Substitutions in a minibinder against an ANTAR domain-containing protein

Our target sequence comes from an ANTAR domain-containing protein: MVAVTLTCSDPAPSQLTAEAVTDLIWVHSRHEDRVEHIRTRVDLNCYRIAAAIIADTPDAATMNLRHVCERALQQAPALRGWCLALT

We start from this 75-residue minibinder: SARTRRIFREMVAQIREAIENMPDKKKAAKAAKDLQYIVESVNAAPYVDLEGFKRALRSFMRRFGLAGHESILNQ

Here is the predicted structure of the unmutated complex.
């Protein structure tokens, strides 16, 4: 499992449940991303997204997860105001 | 893309009907709200992958106790 974090860049955006965020990540996943499982939890002012991704290395899996999340952030109206943490 | 979006709309229509028949009406309202987030994301996206949308709907349906309706996703 690899993980990324979404953080709120604006203190006012609507907060989704962790499960709703998971749904939106799935919507923006593609077959070639090879995502098998997604779990999301809410921490203080962030969503922590963990996913099982089939890739050659953990670094490649993490890059694929970041790509899927960036796509979701660009395209999902409900995620307006959130961004991908760079760490 | 138009064909893929028509398939999504047909799946969503059947799922909305299943939600309407849920006995727990508070849970049904929550499910309808979460489904609407998915629909809005698909409508706003320039490209939508059929398998991605089906996985989203499958995950959604399992969380709301609709696993018995997963045949909807078989196209």
């Amino acid at each position: 499992m690899v993980a990324v974090t979404l953080t709120c860049s604006d203190p006012a955006p609507s907060q989704l449940t962790a499960e709703a965020v998971t749904d939106l990540i799935w919507v923006h996943s593609r077959h070639e991303d090879r995502v098998e499982h997604i779990r999301t939890r809410v921490d203080l002012n962030c969503y922590r997204i963990a996913a099982a991704i089939i890739a050659d290395t953990p670094d490649a899996a993490t890059m694929n997860l970041r790509h899927v999340c960036e796509r979701a952030l660009q395209q999902a109206p409900a995620l307006r105001g959130w961004c991908l943490a760079l760490t | 893309s138009a064909r893929t979006r028509r398939i999504f709309r047909e799946m969503v229509a059947q799922i909305r009907e299943a939600i309407e028949n849920m006995p727990d009406k508070k849970k049904a309202a929550k499910a309808a709200k979460d489904l609407q987030y998915i629909v809005e994301s698909v409508n706003a996206a320039p490209y939508v992958d059929l398998e991605g949308f089906k996985r989203a709907l499958r995950s959604f349906m399992r969380r709301f106790g609709l696993a018995g309706h997963e045949s909807i996703l078989n196209q």

The site takes in a target helix running from about Glu19 to His28, the stretch after it through Val35, and a second patch from Gln75 to Ala78. The binder covers it with helices 2 and 3 and the loop between them. From helix 2, Ile38 lies against target Asp23 and Ser41 hydrogen-bonds to target His28. The loop meets target Gln75 and Arg30, while helix 3 sets Arg55 and Ala56 against target Trp26.

All the structures and binding outcomes here are computed, not measured. Each trial makes one or two substitutions in the best design so far, which we call the incumbent.

1. Per the model, binding after V42Y and S59Y moves downward relative to the starting design. Binder Val42, on helix 2, only grazes target Val27, and Ser59, on helix 3, grazes target Asp23 and Trp26. With the tyrosines, the binder cannot be placed reliably. There may be too little room for aromatic rings, though we cannot tell which substitution is responsible.

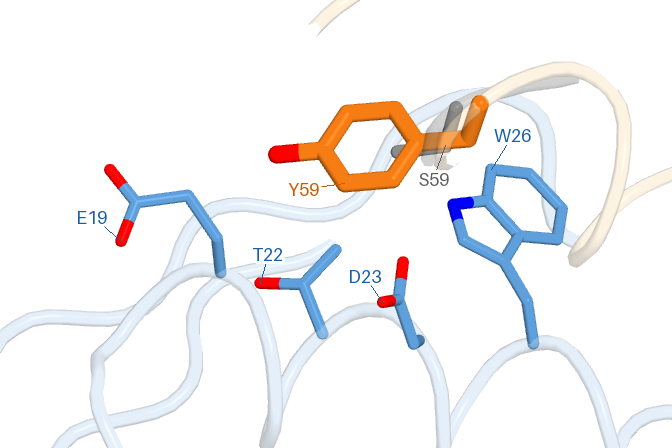
S59Y beside target Glu19, Thr22, Asp23 and Trp26, with the old side chain gray, the new one orange and the target's residues blue. Here and below, any dashes link polar atoms that lie close in one sampled model; the description keeps to bonds found in a majority of the models.

2. S41H and R63V, when placed in the incumbent, shift predicted binding very unfavorably. Binder Ser41 has its hydrogen bond to target His28, and Arg63, on helix 3, bonds to the backbone of target Glu19 and forms a salt bridge with Asp23. The variant's pose is uncertain, so we can only infer that one or both replacements fit poorly. We keep the starting design.

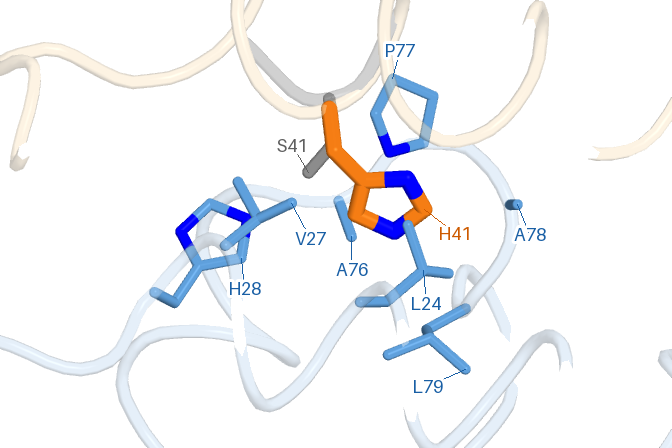
S41H laid onto the earlier design's pose, near target Leu24, Val27, His28 and Ala76.

3. The computed verdict on R63H is improved binding. The binder's histidine still rests against target Glu19, but gives up arginine's backbone hydrogen bond and its salt bridge to target Asp23. These contacts do not explain the gain, although they suggest the salt bridge is dispensable. We carry R63H forward.

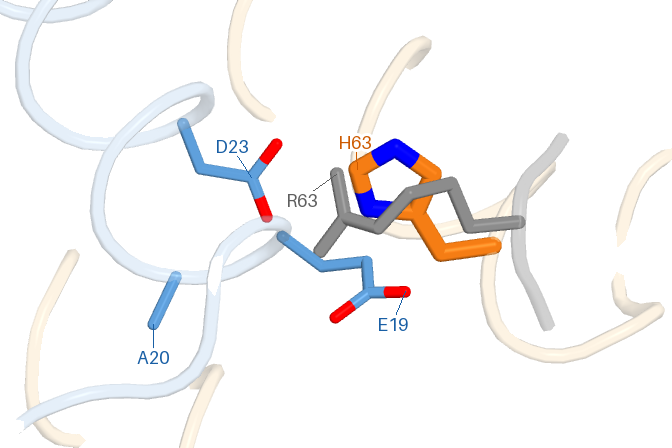
R63H beside target Glu19, Ala20 and Asp23.

4. Per the model, binding after Y37L and D49E moves sharply upward. On helix 2, Tyr37 lies against target Leu16 and Ala78, whereas leucine just brushes these, along with Ala20 and Leu24. In the binder loop, Asp49 hardly reaches the target, but glutamate leans on target Arg30 and hydrogen-bonds to the backbone and side chain of His31, despite the like charge of nearby Glu32. Binder Val42 also settles against target Val27. Glutamate's extra reach is a plausible explanation, but the substitutions arrive together, and both join the incumbent.

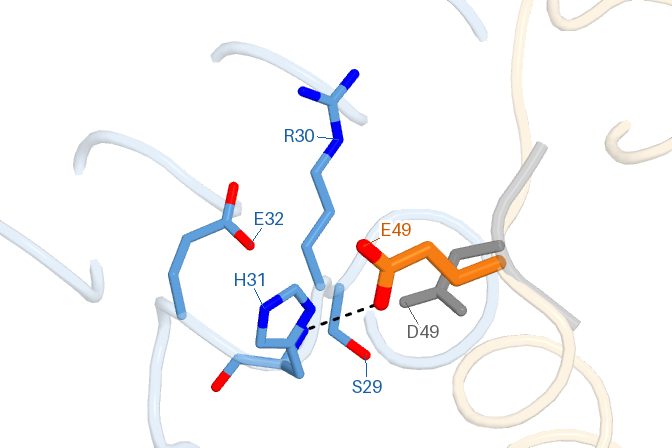
D49E beside target Ser29, Arg30, His31 and Glu32.

5. S41Q, when placed in the incumbent, shifts modelled binding strongly for the worse. The binder's glutamine contacts target Leu24 and Ala76, but serine's hydrogen bond to target His28 is gone. Being polar is apparently not enough here: a short hydroxyl seems to sit at a distance the longer amide cannot match.

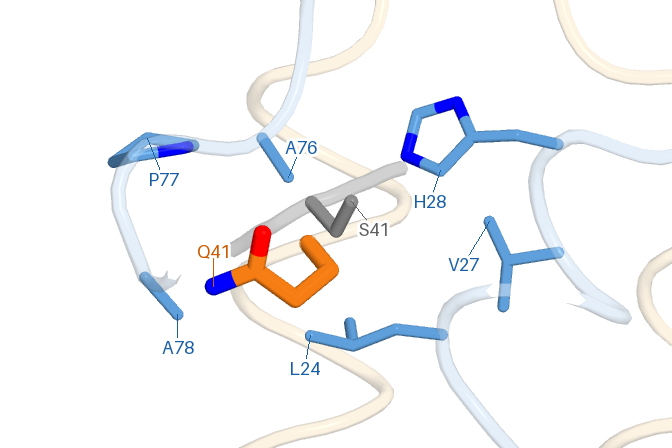
S41Q among target Leu24, Val27, His28 and Ala76.

6. The predicted verdict on R55H with A56V is greatly reduced binding. In the incumbent, Arg55 lies along target Trp26 and hydrogen-bonds to the backbone of Val35, while binder Ala56 nestles against target Asp23, Trp26 and Val27. No dependable pose emerges for the variant. Histidine may fall short of that backbone, or branched valine may crowd the target helix.

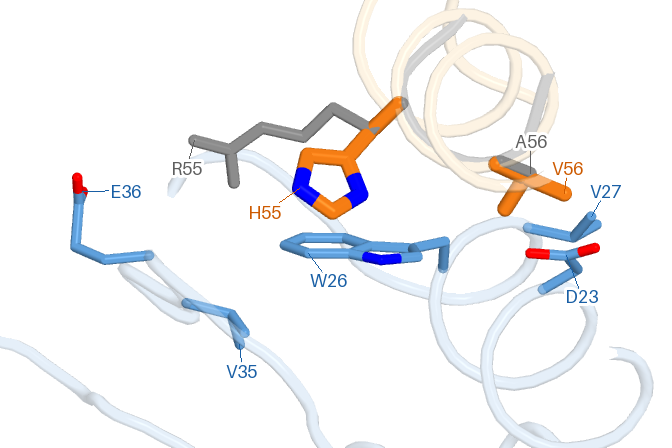
A56V and R55H laid onto the earlier design's pose, near target Asp23, Trp26, Val27 and Val35.

7. Per the model, binding after E49Q and R55L falls far below the incumbent's. Binder Gln49 keeps the contact with target Arg30 and the bond to the His31 backbone, but loses the bond to that histidine's side chain. Binder Leu55 still covers target Trp26, but cannot bond to Val35. Since the packing survives, the lost hydrogen bonds are likely suspects, in unknown proportion.

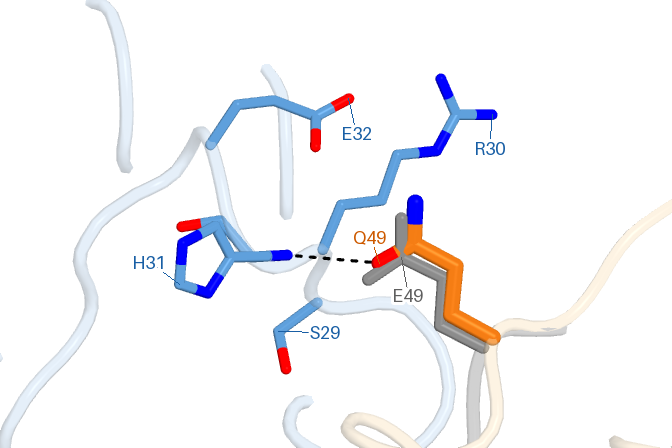
E49Q beside target Ser29, Arg30, His31 and Glu32.

8. D34K and V48E together shift predicted binding very unfavorably. Binder Asp34, on helix 2, skims target Thr17 and Ala20, and Val48, in the loop, skims target Val27. The variant has no trustworthy pose, and such light contacts do not explain so large a loss. Reversing one charge and adding another might disturb the binder itself.

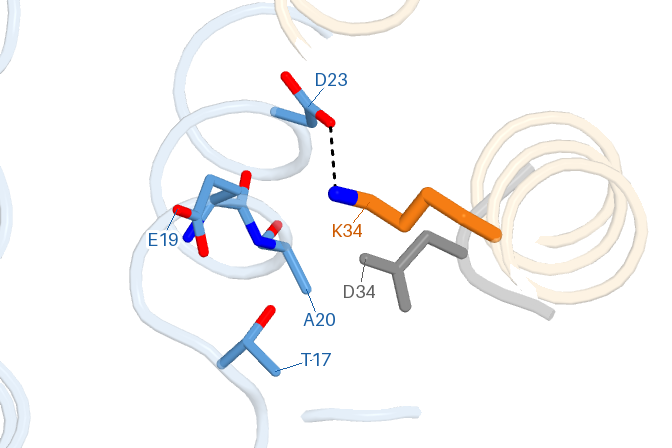
D34K near target Thr17, Glu19, Ala20 and Asp23.

9. The model's verdict on V48K with E49R is much weaker binding. The binder loop gives up the glutamate that bonds to target His31 and acquires positive charges near target Arg30. Repulsion is a reasonable guess, but the complex is too uncertain for us to read new contacts from it.

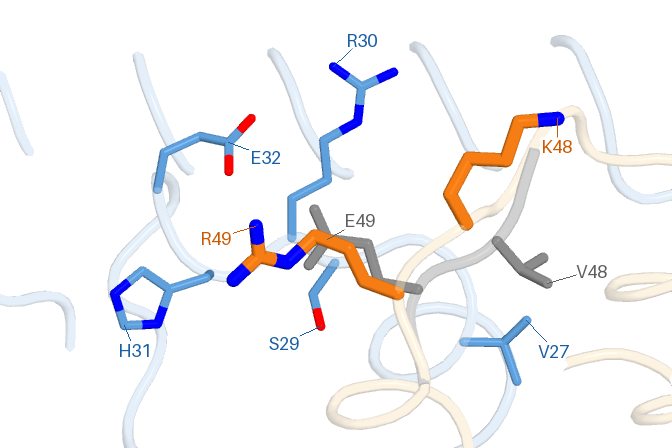
E49R and V48K near target Val27, Arg30, His31 and Glu32.

10. Per the model, binding after L37S moves steeply downward. Binder Leu37 sits lightly over target Leu16, Ala20, Leu24 and Ala78, and serine retains only a faint contact with Leu24. Those neighbors are all nonpolar, so even a loose hydrophobic cover may be valuable. Serine could also make helix 2 less stable.

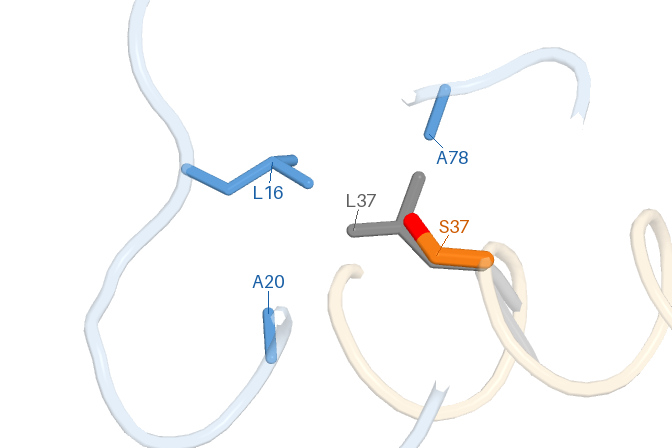
L37S near target Leu16, Ala20 and Ala78.

11. I38V and A56I, when placed in the incumbent, shift computed binding far in the unfavorable direction. Both original binder residues contact target Asp23, and the variant cannot be positioned with any assurance. One substitution trims a side chain while the other adds bulk against the target helix. Crowding at position 56 would agree with trial 6, but neither trial isolates it.

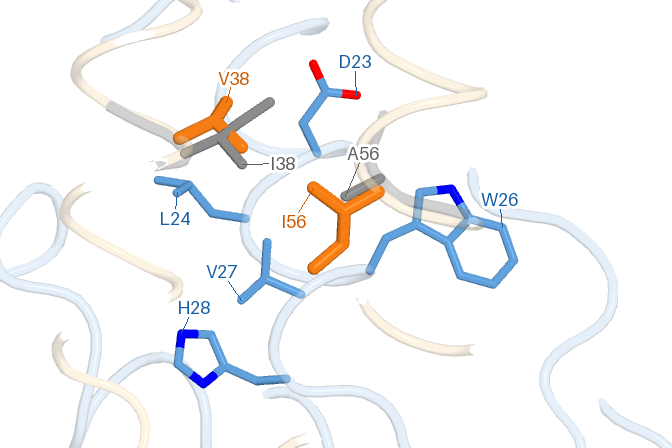
A56I and I38V laid onto the earlier design's pose, near target Asp23, Leu24, Trp26 and Val27.

12. The predicted verdict on L37E is greatly reduced binding. The binder's glutamate still grazes target Leu16, Ala20 and Leu24, losing only Ala78. With the contacts so similar, chemistry is the likelier cause: a carboxylate is poorly matched to this nonpolar patch, much as serine's hydroxyl seems to be. Leu37 stays.

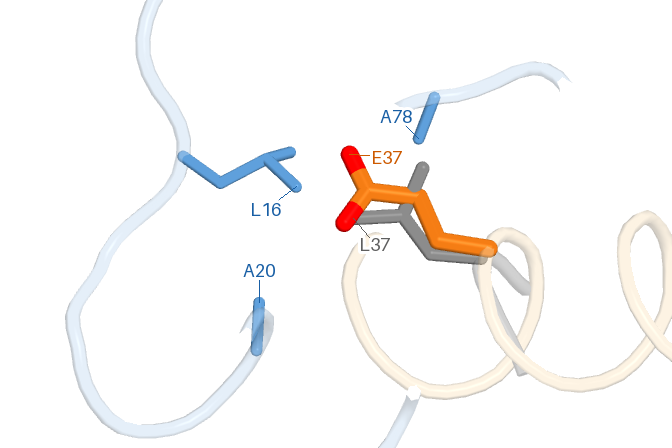
L37E near target Leu16, Ala20 and Ala78.

13. Per the model, binding after E49L and H63Y drops a long way. Binder Leu49 still meets target Arg30 but makes no hydrogen bonds to His31, and binder Tyr63 rests on target Glu19 as histidine does. Elsewhere in the binder, Tyr47 loses its contact with target Arg30, while Asp34 and Ser59 gain hydrogen bonds to target Thr17 and Glu19, respectively. A loosened loop may outweigh those gains, though H63Y could share the blame.

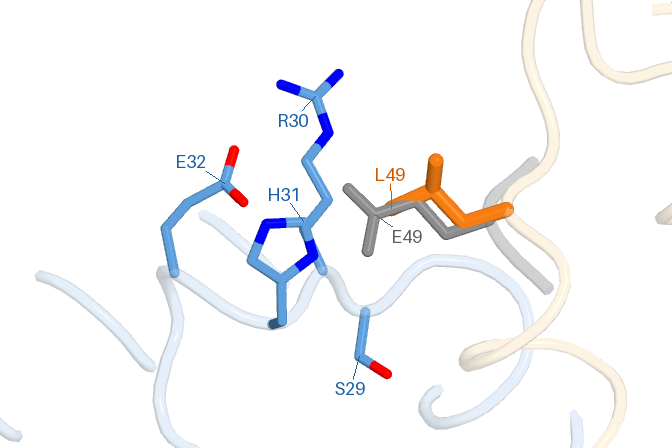
E49L beside target Ser29, Arg30, His31 and Glu32.

14. S41M and A56H, when placed in the incumbent, shift predicted binding heavily for the worse. Both enlarge small binder residues that face the target helix, and methionine lacks the hydroxyl that bonds to target His28. We get no reliable pose, but the result fits the earlier hints that these positions have little room to spare.

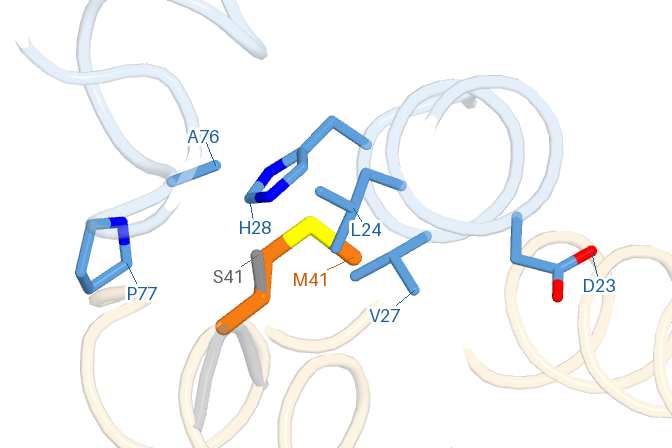
S41M laid onto the earlier design's pose, near target Leu24, Val27, His28 and Ala76.

15. The computed verdict on E49Y is much reduced binding. The binder's tyrosine spreads across target Ser29, Arg30 and His31 without glutamate's hydrogen bonds, and binder Ser59 again picks up a bond to target Glu19. Here position 49 changes alone, giving our clearest indication that bonding to His31 matters more than broader packing or relief from the charge of target Glu32.

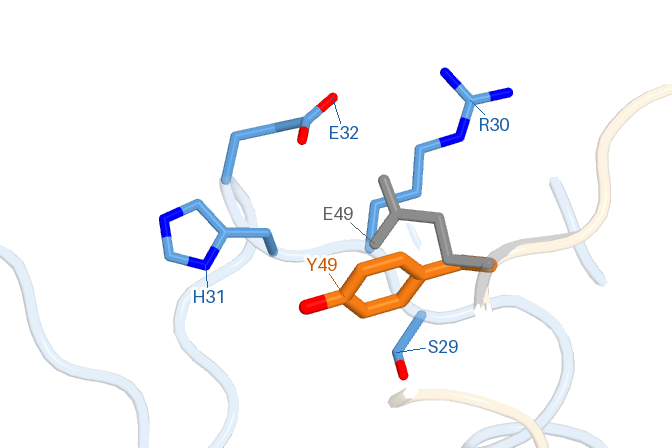
E49Y beside target Ser29, Arg30, His31 and Glu32.

16. Per the model, binding after E40D and G52S moves upward. On helix 2, either acid at position 40 just brushes target Pro77. On helix 3, Gly52 makes only glancing contacts, whereas serine hydrogen-bonds to the backbone of target Ser29. Binder Ser41 now also presses against target His28, and binder Ser59 and the Phe60 backbone bond to target Glu19, although Ala56 eases away from target Trp26. The new hydroxyl plausibly helps, but we cannot separate it from E40D. Both are carried forward.

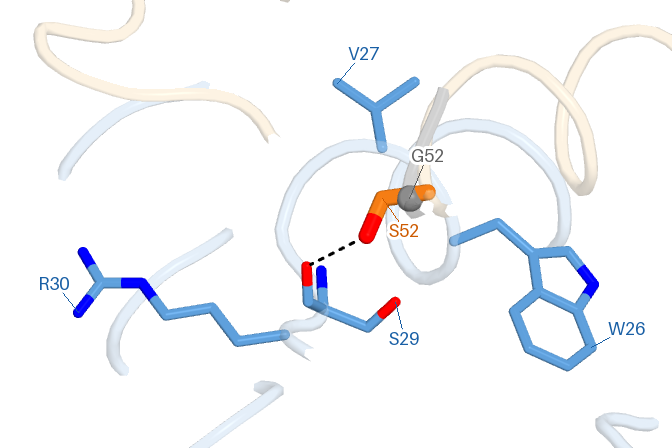
G52S beside target Trp26, Val27, Ser29 and Arg30.

17. F60H, when placed in the incumbent, leaves predicted binding about where it was. The backbone hydrogen bond from binder Phe60 to target Glu19 disappears, and histidine only grazes target Asp23. That bond seems to contribute little, and with no clear gain we keep phenylalanine.

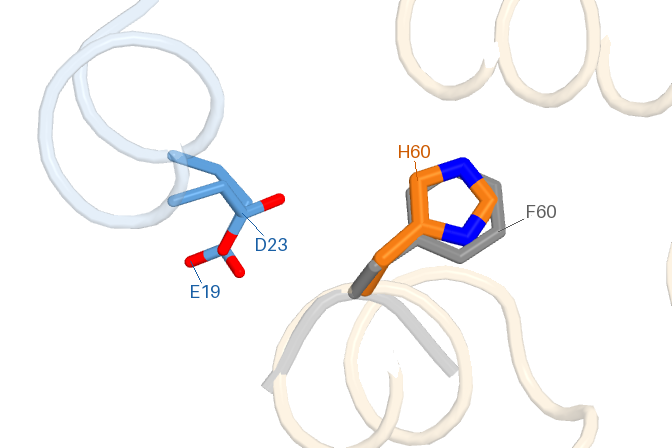
F60H near target Glu19 and Asp23.

The best design overall is the one from trial 16, carrying Y37L, E40D, D49E, G52S and R63H. Its modelled interface is confident, and its predicted binding ranks far above that of the start.

Here is its sequence: SARTRRIFREMVAQIREAIENMPDKKKAAKAAKDLQLIVDSVNAAPYVELESFKRALRSFMRHFGLAGHESILNQ

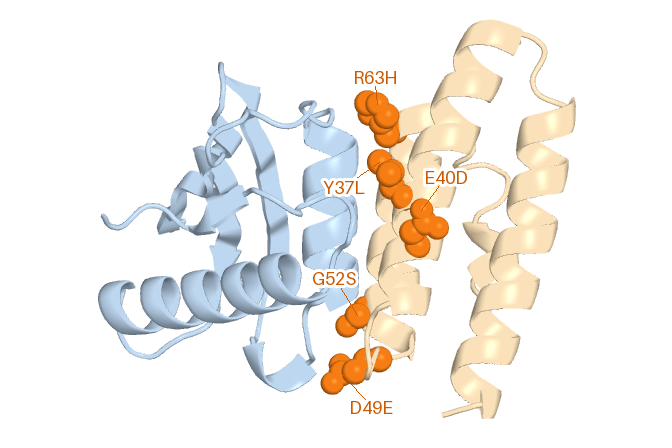
The whole final complex, with the target pale blue, the binder pale orange and the side chains that differ from the start as orange spheres.

So what does this target want from a binder? The predictions favor hydrogen-bonding side chains of particular lengths: serine at binder position 41 for target His28, and glutamate at 49 for target His31. With evidence only from paired substitutions, they also favor serine at 52 and arginine at 55, reaching the target backbone at Ser29 and Val35.

Around those bonds, they favor modest nonpolar side chains, with binder Leu37 over the patch around target Leu16, Ile38 and Ala56 against target Asp23, and Val42 against target Val27. Binder Ala44, Pro46 and Tyr47 complete the rim at target Pro77, Gln75 and Arg30, though no trial varies them. At binder position 63, histidine is preferred to arginine, and position 60 accepts either phenylalanine or histidine.

The predictions argue against polar or acidic residues at binder position 37, longer side chains at 41, and replacements at 49 that sacrifice bonding to target His31. More tentatively, since these changes never come alone, they also argue against bulk at 56, tyrosines at 42 and 59, a charge at 48 and lysine at 34.